The surface that the antibody Fv covered on its target, an acyl carrier protein from Candidatus Hydrogenedentes, comprised the N-terminal tail and a neighbouring, largely helical face near the C-terminus. Every structure and binding effect described here was computed, not measured.

Target: MGTDANIAETIRKIIAERLDRKLEEVVDEARFIDDLGADSLDQTELLMALEEEFNIEIDDDANNIETVGDAIAYIEARREKTA

Starting Fv: VH: EVQLVQSGPELKKPGASVKVSCKASGYGLKFSIINWVRQAPGQGLEWMGWIYALDSDTTYADDFKGRFVFSLDTSVSTAYLQISSLKAEDTAVYYCERSKSNGNWGQGTLVTVSS VL: DIQVTQSPSSLSASVGDRVTITCITSTDVTDYLNWYQQKPGKVPKLLISGAKFLQPGVPSRFSGSGSGTDFTLTISSLQPEDVATYYCLQDHRKPYTFGQGTKVEIK

The predicted pose of the binder on its target:
């Protein structure tokens, strides 16, 4: 329930830094490939950074992530399910 | 920005069933956890449980195991609460809430169960 | 299950007064304690998450403090629009549990 107000902001900062994009470009609707220019190596490195930052294990469901909003929701749900 | 819009008020008799809908607008519910919260007239808030959109995994608080069923239809970005064998004590406002969303709540659905 | 005891159950105060509401949990919830405001006839609104983090658009007269088992919501200078019932919620362990609520009124 509630919220962890800093998780989404932290995820956006990691994405912006890893993809060399301005933070204002990293909106929920932004697509990693089409809008932010990520390739397969970028996606792998981003997932590894998120695993380390949030101490979570990324699973095959991460293959369904297309947008910044998807990534945020995925990480938040992984944390809450294990709570 | 996601908004949650719930179905309208329901007036039911004891023994009937009701299905409350909670539709997300904006981007969909793909990876979301949807909580359900009950508030009986003049009473406090009570967490009922949640459903995870991707795999339909559910958790129910003990008082809601049985007649209360959460479901989700991702094709229309809608979560559902179904209550079977309605009792007078089920009279309440039922809220959906998207977890970790800065408190994004539906507007609530009043279910009234009366003879 | 984690019991959440909120106090007082109601209070009446004057505009400009400092108001303090407390929540005590039966076990350590670290900082997984949230505060909600529900005005009459309205949906609950999240004010504070993680014990102390003020949500966007919430007036700065609201603040939260505490960790572990003892938590406080403070309204530094009560305003007429703050008439509401306030709830705390622990979301550290399922089932998530709300406090009983504190009804705040103006004298």
């Amino acid at each position: 329930m509630g919220t962890d107000a800093n998780i989404a902001e932290t995820i956006r900062k990691i994405i912006a830094e890893r993809l060399d994009r301005k933070l204002e470009e990293v909106v929920d609707e932004a697509r990693f490939i089409d809008d932010l220019g990520a390739d397969s190596l970028d996606q792998t490195e981003l997932l590894m950074a998120l695993e380390e930052e949030f101490n979570i294990e990324i699973d095959d469901d991460a293959n369904n992530i297309e947008t910044v909003g998807d990534a945020i929701a995925y990480i938040e749900a992984r944390r809450e399910k294990t709570a | 920005e996601v908004q949650l819009v719930q179905s309208g008020p329901e007036l039911k008799k004891p023994g009937a069933s009701v299905k409350v809908s909670c539709k997300a607008s904006g981007y969909g519910l793909k990876f979301s956890i949807i909580n359900w919260v009950r508030q009986a007239p003049g009473q406090g808030l009570e967490w009922m449980g949640w459903i995870y959109a991707l795999d339909s995994d559910t958790t129910y608080a003990d008082d809601f195991k049985g007649r209360f069923v959460f479901s989700l239809d991702t094709s229309v970005s809608t979560a559902y609460l179904q209550i079977s064998s309605l009792k007078a004590e089920d009279t309440a406002v039922y809220y959906c809430e998207r977890s970790k969303s800065n408190g994004n709540w539906g507007q609530g659905t009043l279910v009234t169960v009366s003879s | 299950d984690i019991q959440v005891t909120q106090s007082p159950s109601s209070l009446s105060a004057s505009v400009g007064d400092r108001v303090t509401i407390t929540c005590i949990t039966s076990t350590d919830v670290t900082d997984y304690l949230n505060w909600y405001q529900q005005k009459p006839g309205k949906v609950p609104k999240l004010l504070i998450s993680g014990a102390k983090f003020l949500q966007p658009g919430v007036p700065s007269r609201f603040s939260g403090s505490g960790s572990g088992t003892d938590f406080t919501l403070t309204i530094s200078s009560l305003q007429p629009e703050d008439v509401a019932t306030y709830y705390c919620l622990q979301d550290h362990r399922k089932p998530y549990t709300f406090g009983q609520g504190t009804k705040v009124e103006i004298k």

Numbering is sequential along each chain. Binder residues are labelled VH or VL, and unlabelled residues belong to the target. Each variant was made from, and compared with, the template, meaning the best design up to that point.

## Variant 1: VH 30

Arginine went in place of VH Lys30, a CDR-H1 residue that hydrogen-bonded to the Asn64 backbone and formed a salt bridge with Asp70. The variant outperformed the starting design in silico and became the template. Arginine only grazed Asn64, leaving the gain unexplained locally, although VL Tyr32 and VL Asp91 now engaged Arg79.

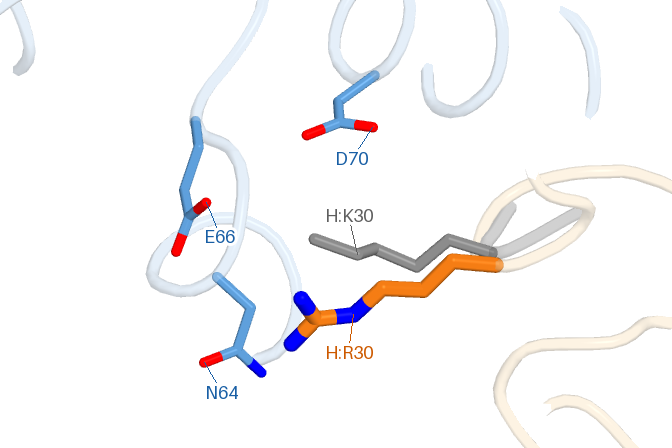
Arginine in place of VH Lys30 near Asn64, Glu66 and Asp70, with the old side chain gray, the new one orange and target residues blue. Each close-up shows one of several predicted models, with close polar atoms joined by dashes; a bond that most other predictions lack is treated as absent in the text.

## Variant 2: VH 100

In CDR-H3, arginine was put in place of VH Lys100, whose backbone hydrogen-bonded to Thr3. This came out behind in the prediction. Arginine paired with Asp28 but approached the similarly charged Arg12, and VL Asp91 lost Arg79. Those costs probably outweighed the new salt bridge.

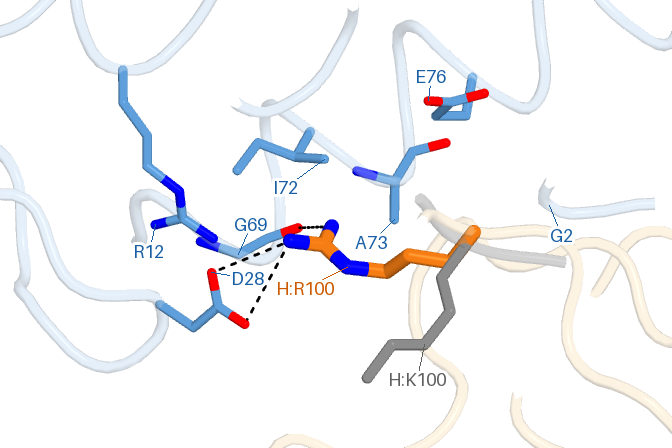
Arginine in place of VH Lys100, with Arg12, Asp28, Gly69 and Ile72.

## Variant 3: VL 56

Leucine was tried in place of VL Pro56, which brushed Ala5 from CDR-L2. The modelled interface deteriorated. Leucine found no stable partner, and the VL contacts with Arg79 disappeared. Proline's rigidity may have helped to position the loop.

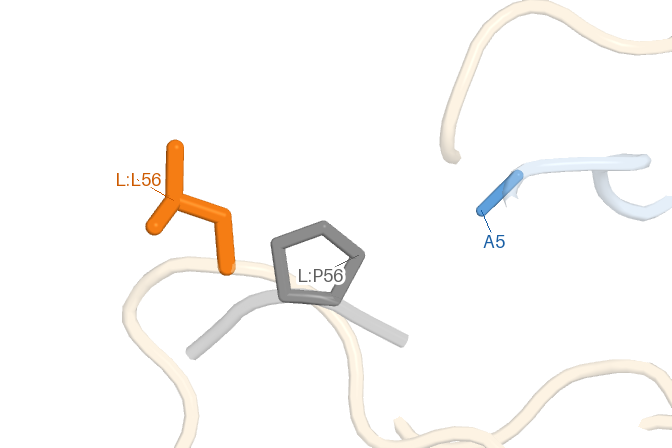
Leucine in place of VL Pro56, beside Ala5.

## Variant 4: VL 94

This variant carried valine in place of VL Lys94, a CDR-L3 residue that hydrogen-bonded to the Lys81 backbone and lay against Ala83. It underperformed badly in silico, and no reliable binding mode emerged. Short, nonpolar valine presumably could not replace lysine's reach to the target backbone.

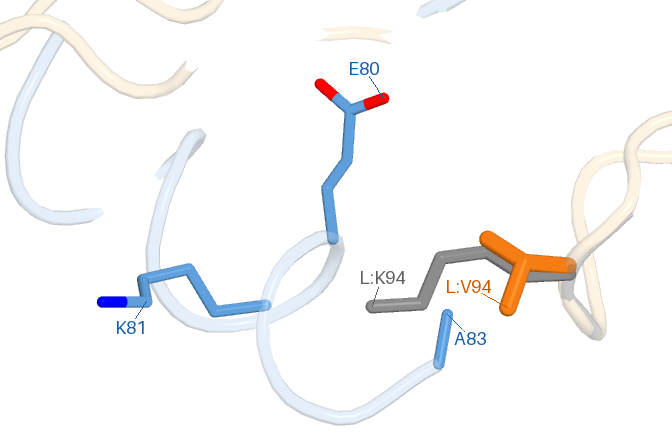
Valine in place of VL Lys94, overlaid on the template's pose near Glu80, Lys81 and Ala83.

## Variant 5: VL 55

Lysine was introduced in place of VL Gln55, which lightly touched Thr3 and Ala5. The mutation was predicted to diminish binding sharply. Lysine made the same faint contacts, while VL Ser49 lost its hydrogen bond to Thr3. The contacts hardly explained so large a drop.

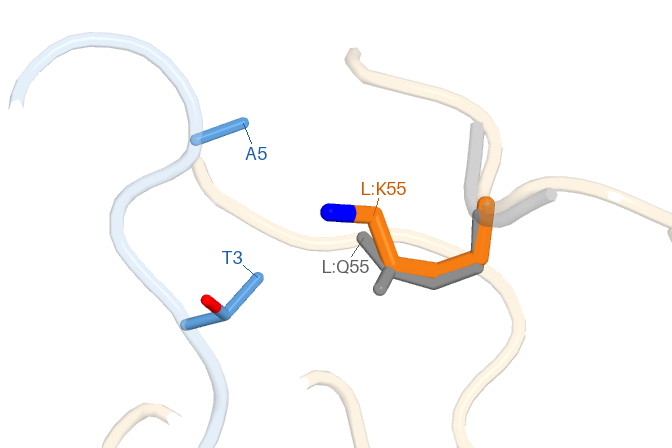
Lysine in place of VL Gln55 near Thr3 and Ala5, with the template overlaid on the new pose.

## Variant 6: VL 53

Methionine went in place of VL Phe53, a CDR-L2 residue resting on Asp4 and Asn6. The prediction put this variant behind. Methionine settled against Ala5 instead, and the VL contacts with Arg79 were lost. Another hydrophobic side chain seemingly offered little to this polar patch.

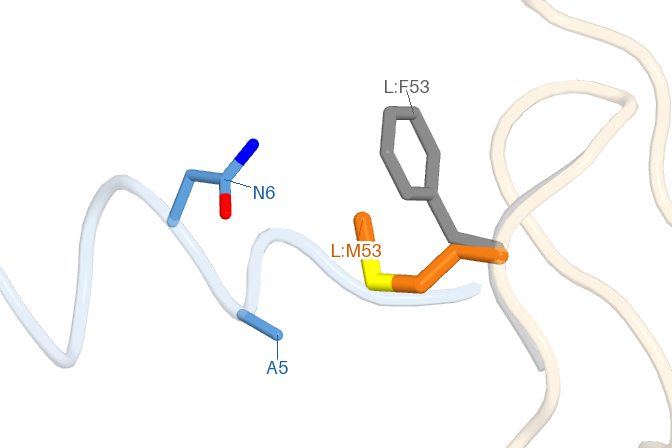
Methionine in place of VL Phe53 near Ala5 and Asn6, with the template overlaid on the new pose.

## Variant 7: VH 101

Valine was put in place of VH Ser101, which sat against Ala5. In silico, the variant underperformed. Valine only skimmed Ala5 and Ala8, so it apparently surrendered a hydroxyl without gaining useful packing.

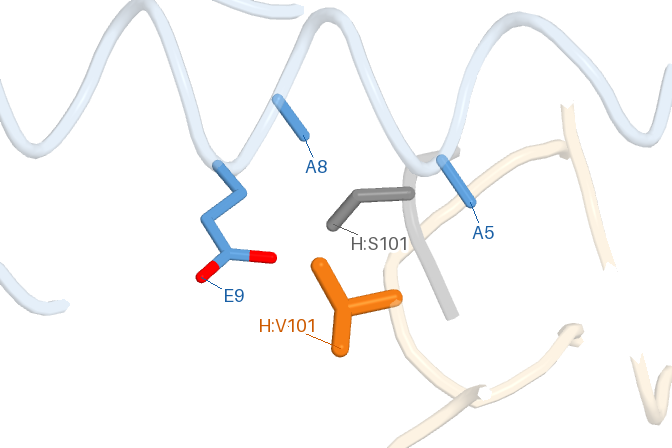
Valine in place of VH Ser101 near Ala5, Ala8 and Glu9, with the template overlaid on the new pose.

## Variant 8: VH 57, VH 100 and VL 96

Three mutations came together: glutamate in place of VH Asp57, glycine in place of VH Lys100, and phenylalanine in place of VL Tyr96. The aspartate had paired with Lys81, the lysine's backbone had bonded to Thr3, and the tyrosine had touched Met1 and hydrogen-bonded to Glu80.

The modelled interface improved, and all three entered the template. Glutamate kept the salt bridge, glycine kept the backbone bond, which needs no side chain, and phenylalanine packed against Met1, Glu80 and Ala83. No single mutation could be credited.

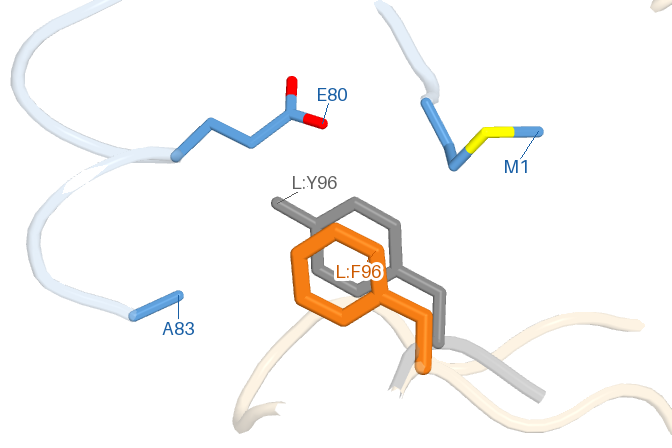
Phenylalanine in place of VL Tyr96, with Met1, Glu80 and Ala83.

## Variant 9: VL 32

In CDR-L1, serine was tried in place of VL Tyr32, which lay against Arg79. Binding was predicted to diminish. Serine made no lasting contact, and VH Arg30 lost bonds it had by then formed with Asn64 and Glu66. An aromatic ring offers arginine a broad face that serine probably could not replace.

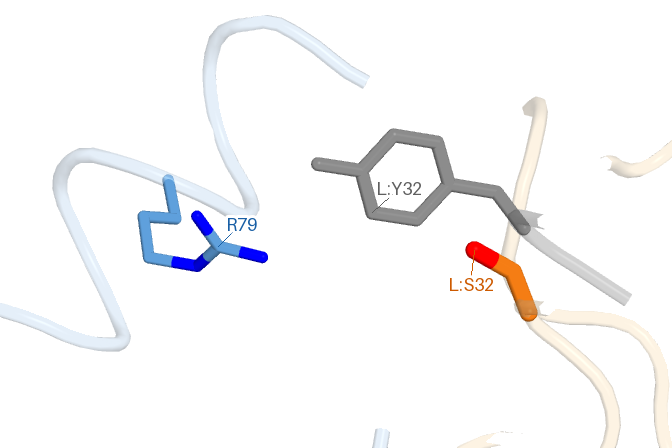
Serine in place of VL Tyr32, beside Arg79.

## Variant 10: VH 35, VH 101 and VL 89

This variant combined tyrosine in place of VH Asn35, arginine in place of VH Ser101, and isoleucine in place of VL Leu89. The asparagine and leucine had flanked Met1, while the asparagine hydrogen-bonded to Glu80 and the serine, in this template, to Glu76. It came out far behind in the prediction, with no dependable pose. Crowding around Met1 or the loss of hydrogen bonds could have been responsible.

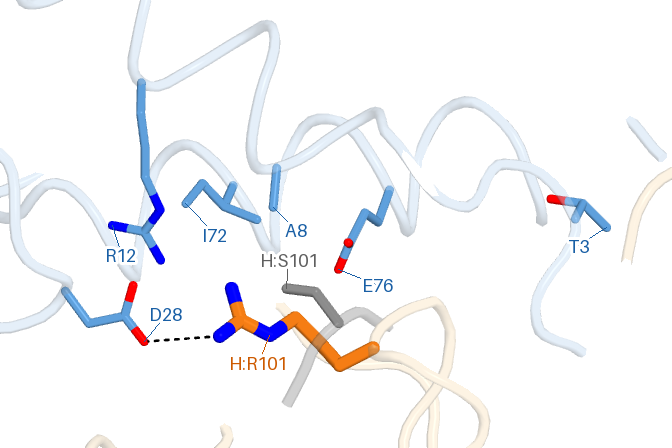
Arginine in place of VH Ser101, with Arg12, Asp28, Ile72 and Glu76.

## Variant 11: VH 33

Proline went in place of VH Ile33, a CDR-H1 residue nestled against Ala77, Glu80 and Lys81. The modelled interface deteriorated severely. Proline made no persistent contact, the binder shifted, and VH Arg30 lost Asn64, Glu66 and Asp70. Proline likely both removed packing and distorted the backbone.

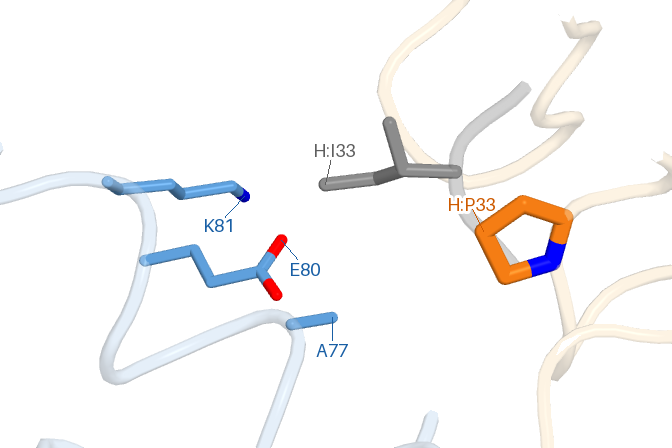
Proline in place of VH Ile33, with Ala77, Glu80 and Lys81.

## Variant 12: VH 52, VH 97 and VL 34

The mutations were leucine in place of VH Tyr52, histidine in place of VH Glu97, and histidine in place of VL Asn34. The tyrosine had covered Ala77 and Lys81, the glutamate had touched Met1, and the asparagine had grazed Met1 and Gly2.

Together they were predicted to diminish binding greatly. Leucine retained only Lys81, VH His97 still met Met1, VL His34 brushed Thr3, and VL Tyr32 lost Arg79. Thinner helix packing and bulky rings near the tail were both plausible causes.

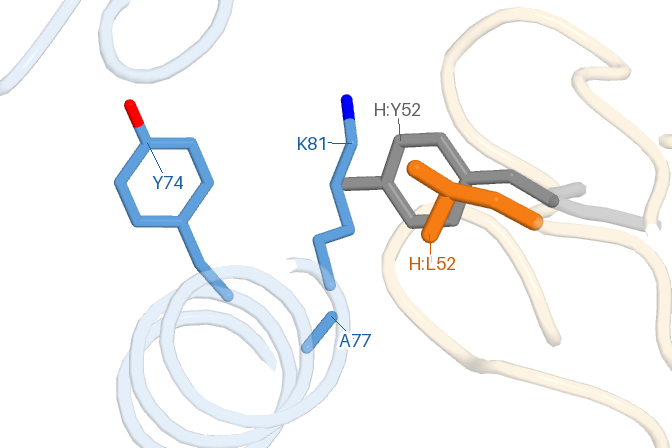
Leucine in place of VH Tyr52, with Tyr74, Ala77 and Lys81.

## Variant 13: VH 99, VH 101 and VL 89

Histidine in place of VH Ser99 accompanied arginine in place of VH Ser101 and phenylalanine in place of VL Leu89. VH Ser99 had hydrogen-bonded to Glu80 and the Met1 backbone, VH Ser101 had bonded to Glu76, and the leucine had contacted Met1. The combination underperformed heavily in silico and could not be placed with confidence. All three side chains grew, suggesting crowding, although none was isolated as the cause.

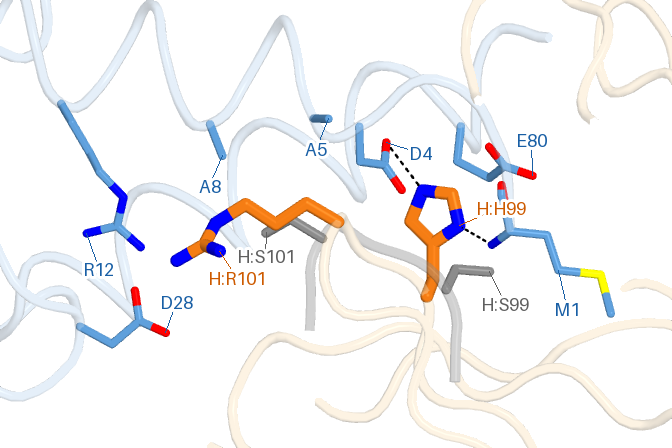
Histidine in place of VH Ser99 and arginine in place of VH Ser101, with Met1, Arg12, Asp28 and Glu80.

## Variant 14: VL 53

Serine was put in place of VL Phe53, which in this template rested on Asn6. The mutation was predicted to boost binding and was carried forward. Serine hydrogen-bonded to Asp4, so this exposed site seemingly suited a small polar group better than phenylalanine or methionine.

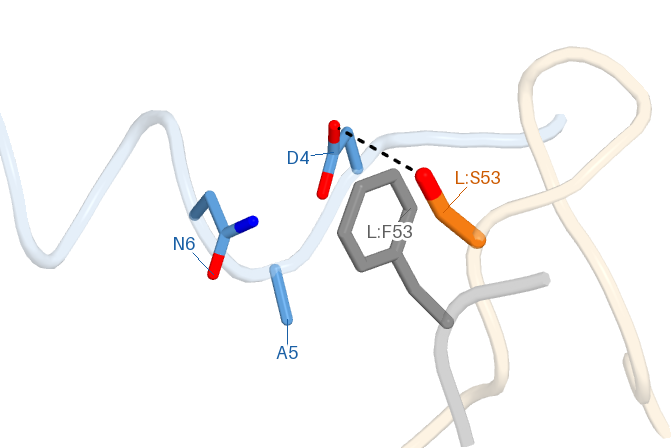
Serine in place of VL Phe53, with Asp4, Ala5 and Asn6.

## Variant 15: VL 32, VL 92 and VL 93

This variant had phenylalanine in place of VL Tyr32, leucine in place of VL His92, and asparagine in place of VL Arg93. The tyrosine had lain against Arg79, the histidine had grazed Arg79 and Ala83, and the arginine had brushed Ala83.

It came out behind in the prediction. Phenylalanine kept Arg79 and added Thr3, but the other two lost touch with the target, and VH Gly100 lost its bond to Thr3. Keeping the ring was apparently not enough to offset the other changes.

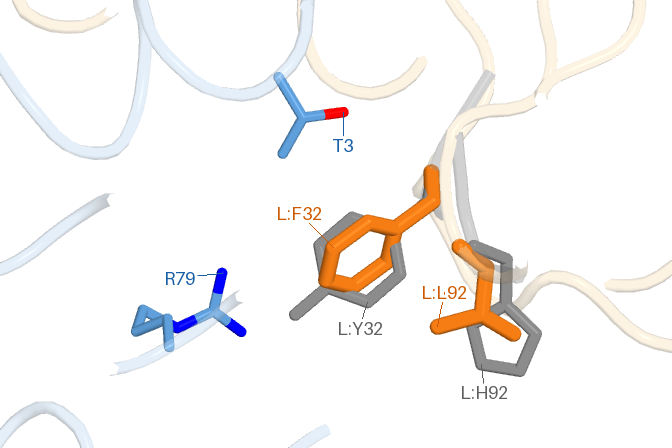
Phenylalanine in place of VL Tyr32 and leucine in place of VL His92 near Thr3 and Arg79, with the template overlaid on the new pose.

## Variant 16: VH 33

Proline in place of VH Ile33 was tested on the updated template, where isoleucine still contacted Ala77, Glu80 and Lys81. Again the variant fell far behind in the prediction. Proline retained only Ala77, and VH Gly100 lost Thr3. New contacts from VH Trp50 and VL Lys94 to Glu80 apparently could not compensate.

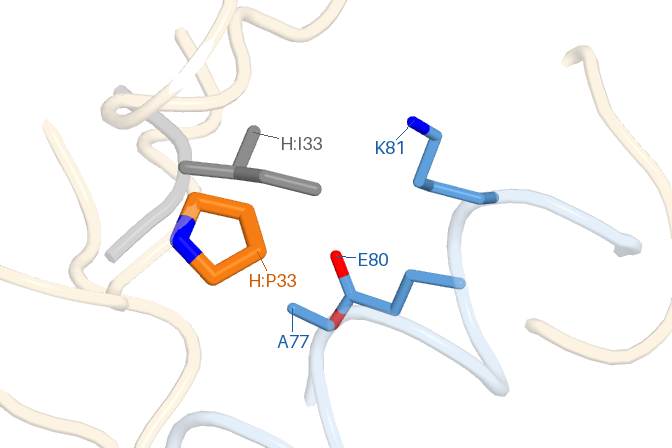
Proline in place of VH Ile33, beside Ala77, Glu80 and Lys81.

## What the predictions favored

Variant 14 was the best design, carrying VH Arg30, VH Glu57, VH Gly100, VL Ser53 and VL Phe96. It far outperformed the starting design in silico, with moderate confidence in its modelled interface.

Final Fv: VH: EVQLVQSGPELKKPGASVKVSCKASGYGLRFSIINWVRQAPGQGLEWMGWIYALDSETTYADDFKGRFVFSLDTSVSTAYLQISSLKAEDTAVYYCERSGSNGNWGQGTLVTVSS VL: DIQVTQSPSSLSASVGDRVTITCITSTDVTDYLNWYQQKPGKVPKLLISGAKSLQPGVPSRFSGSGSGTDFTLTISSLQPEDVATYYCLQDHRKPFTFGQGTKVEIK

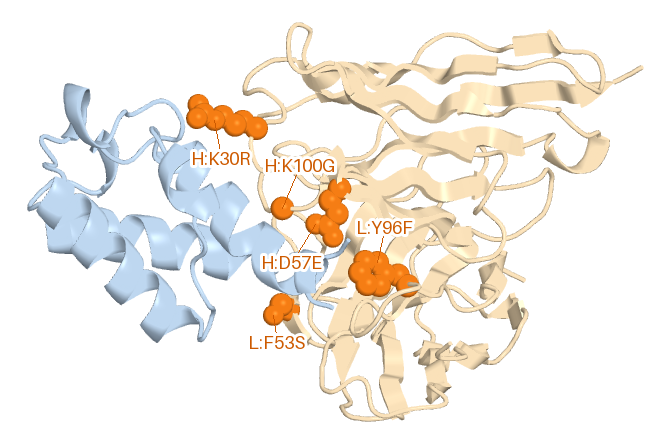
The final complex, with the target pale blue, the binder pale orange and side chains that differ from the start as orange spheres.

The predictions favored a largely hydrophobic pocket for Met1, including VH Trp47, VH Trp105, VL Leu89 and VL Phe96. Beside it, they favored small residues at VH 99 to 101, bonding to the tail, Glu76 and Glu80, and a small hydrogen-bond donor at VL 53 for Asp4.

On the helical face, they favored hydrophobic packing from VH Phe31 and VH Ile33 and complementary charges: VH Arg30 for Glu66 and Asp70, acids at VH 55 and 57 for Lys81, and VL Asp91, alongside VL Tyr32, for Arg79. VL Lys94 supplied the reach to the Lys81 backbone.

The changes to avoid, by these predictions, were proline at VH 33, valine at VL 94 or VH 101, lysine at VL 55, leucine at VL 56, serine at VL 32, arginine at VH 100, and combinations that added bulk around Met1.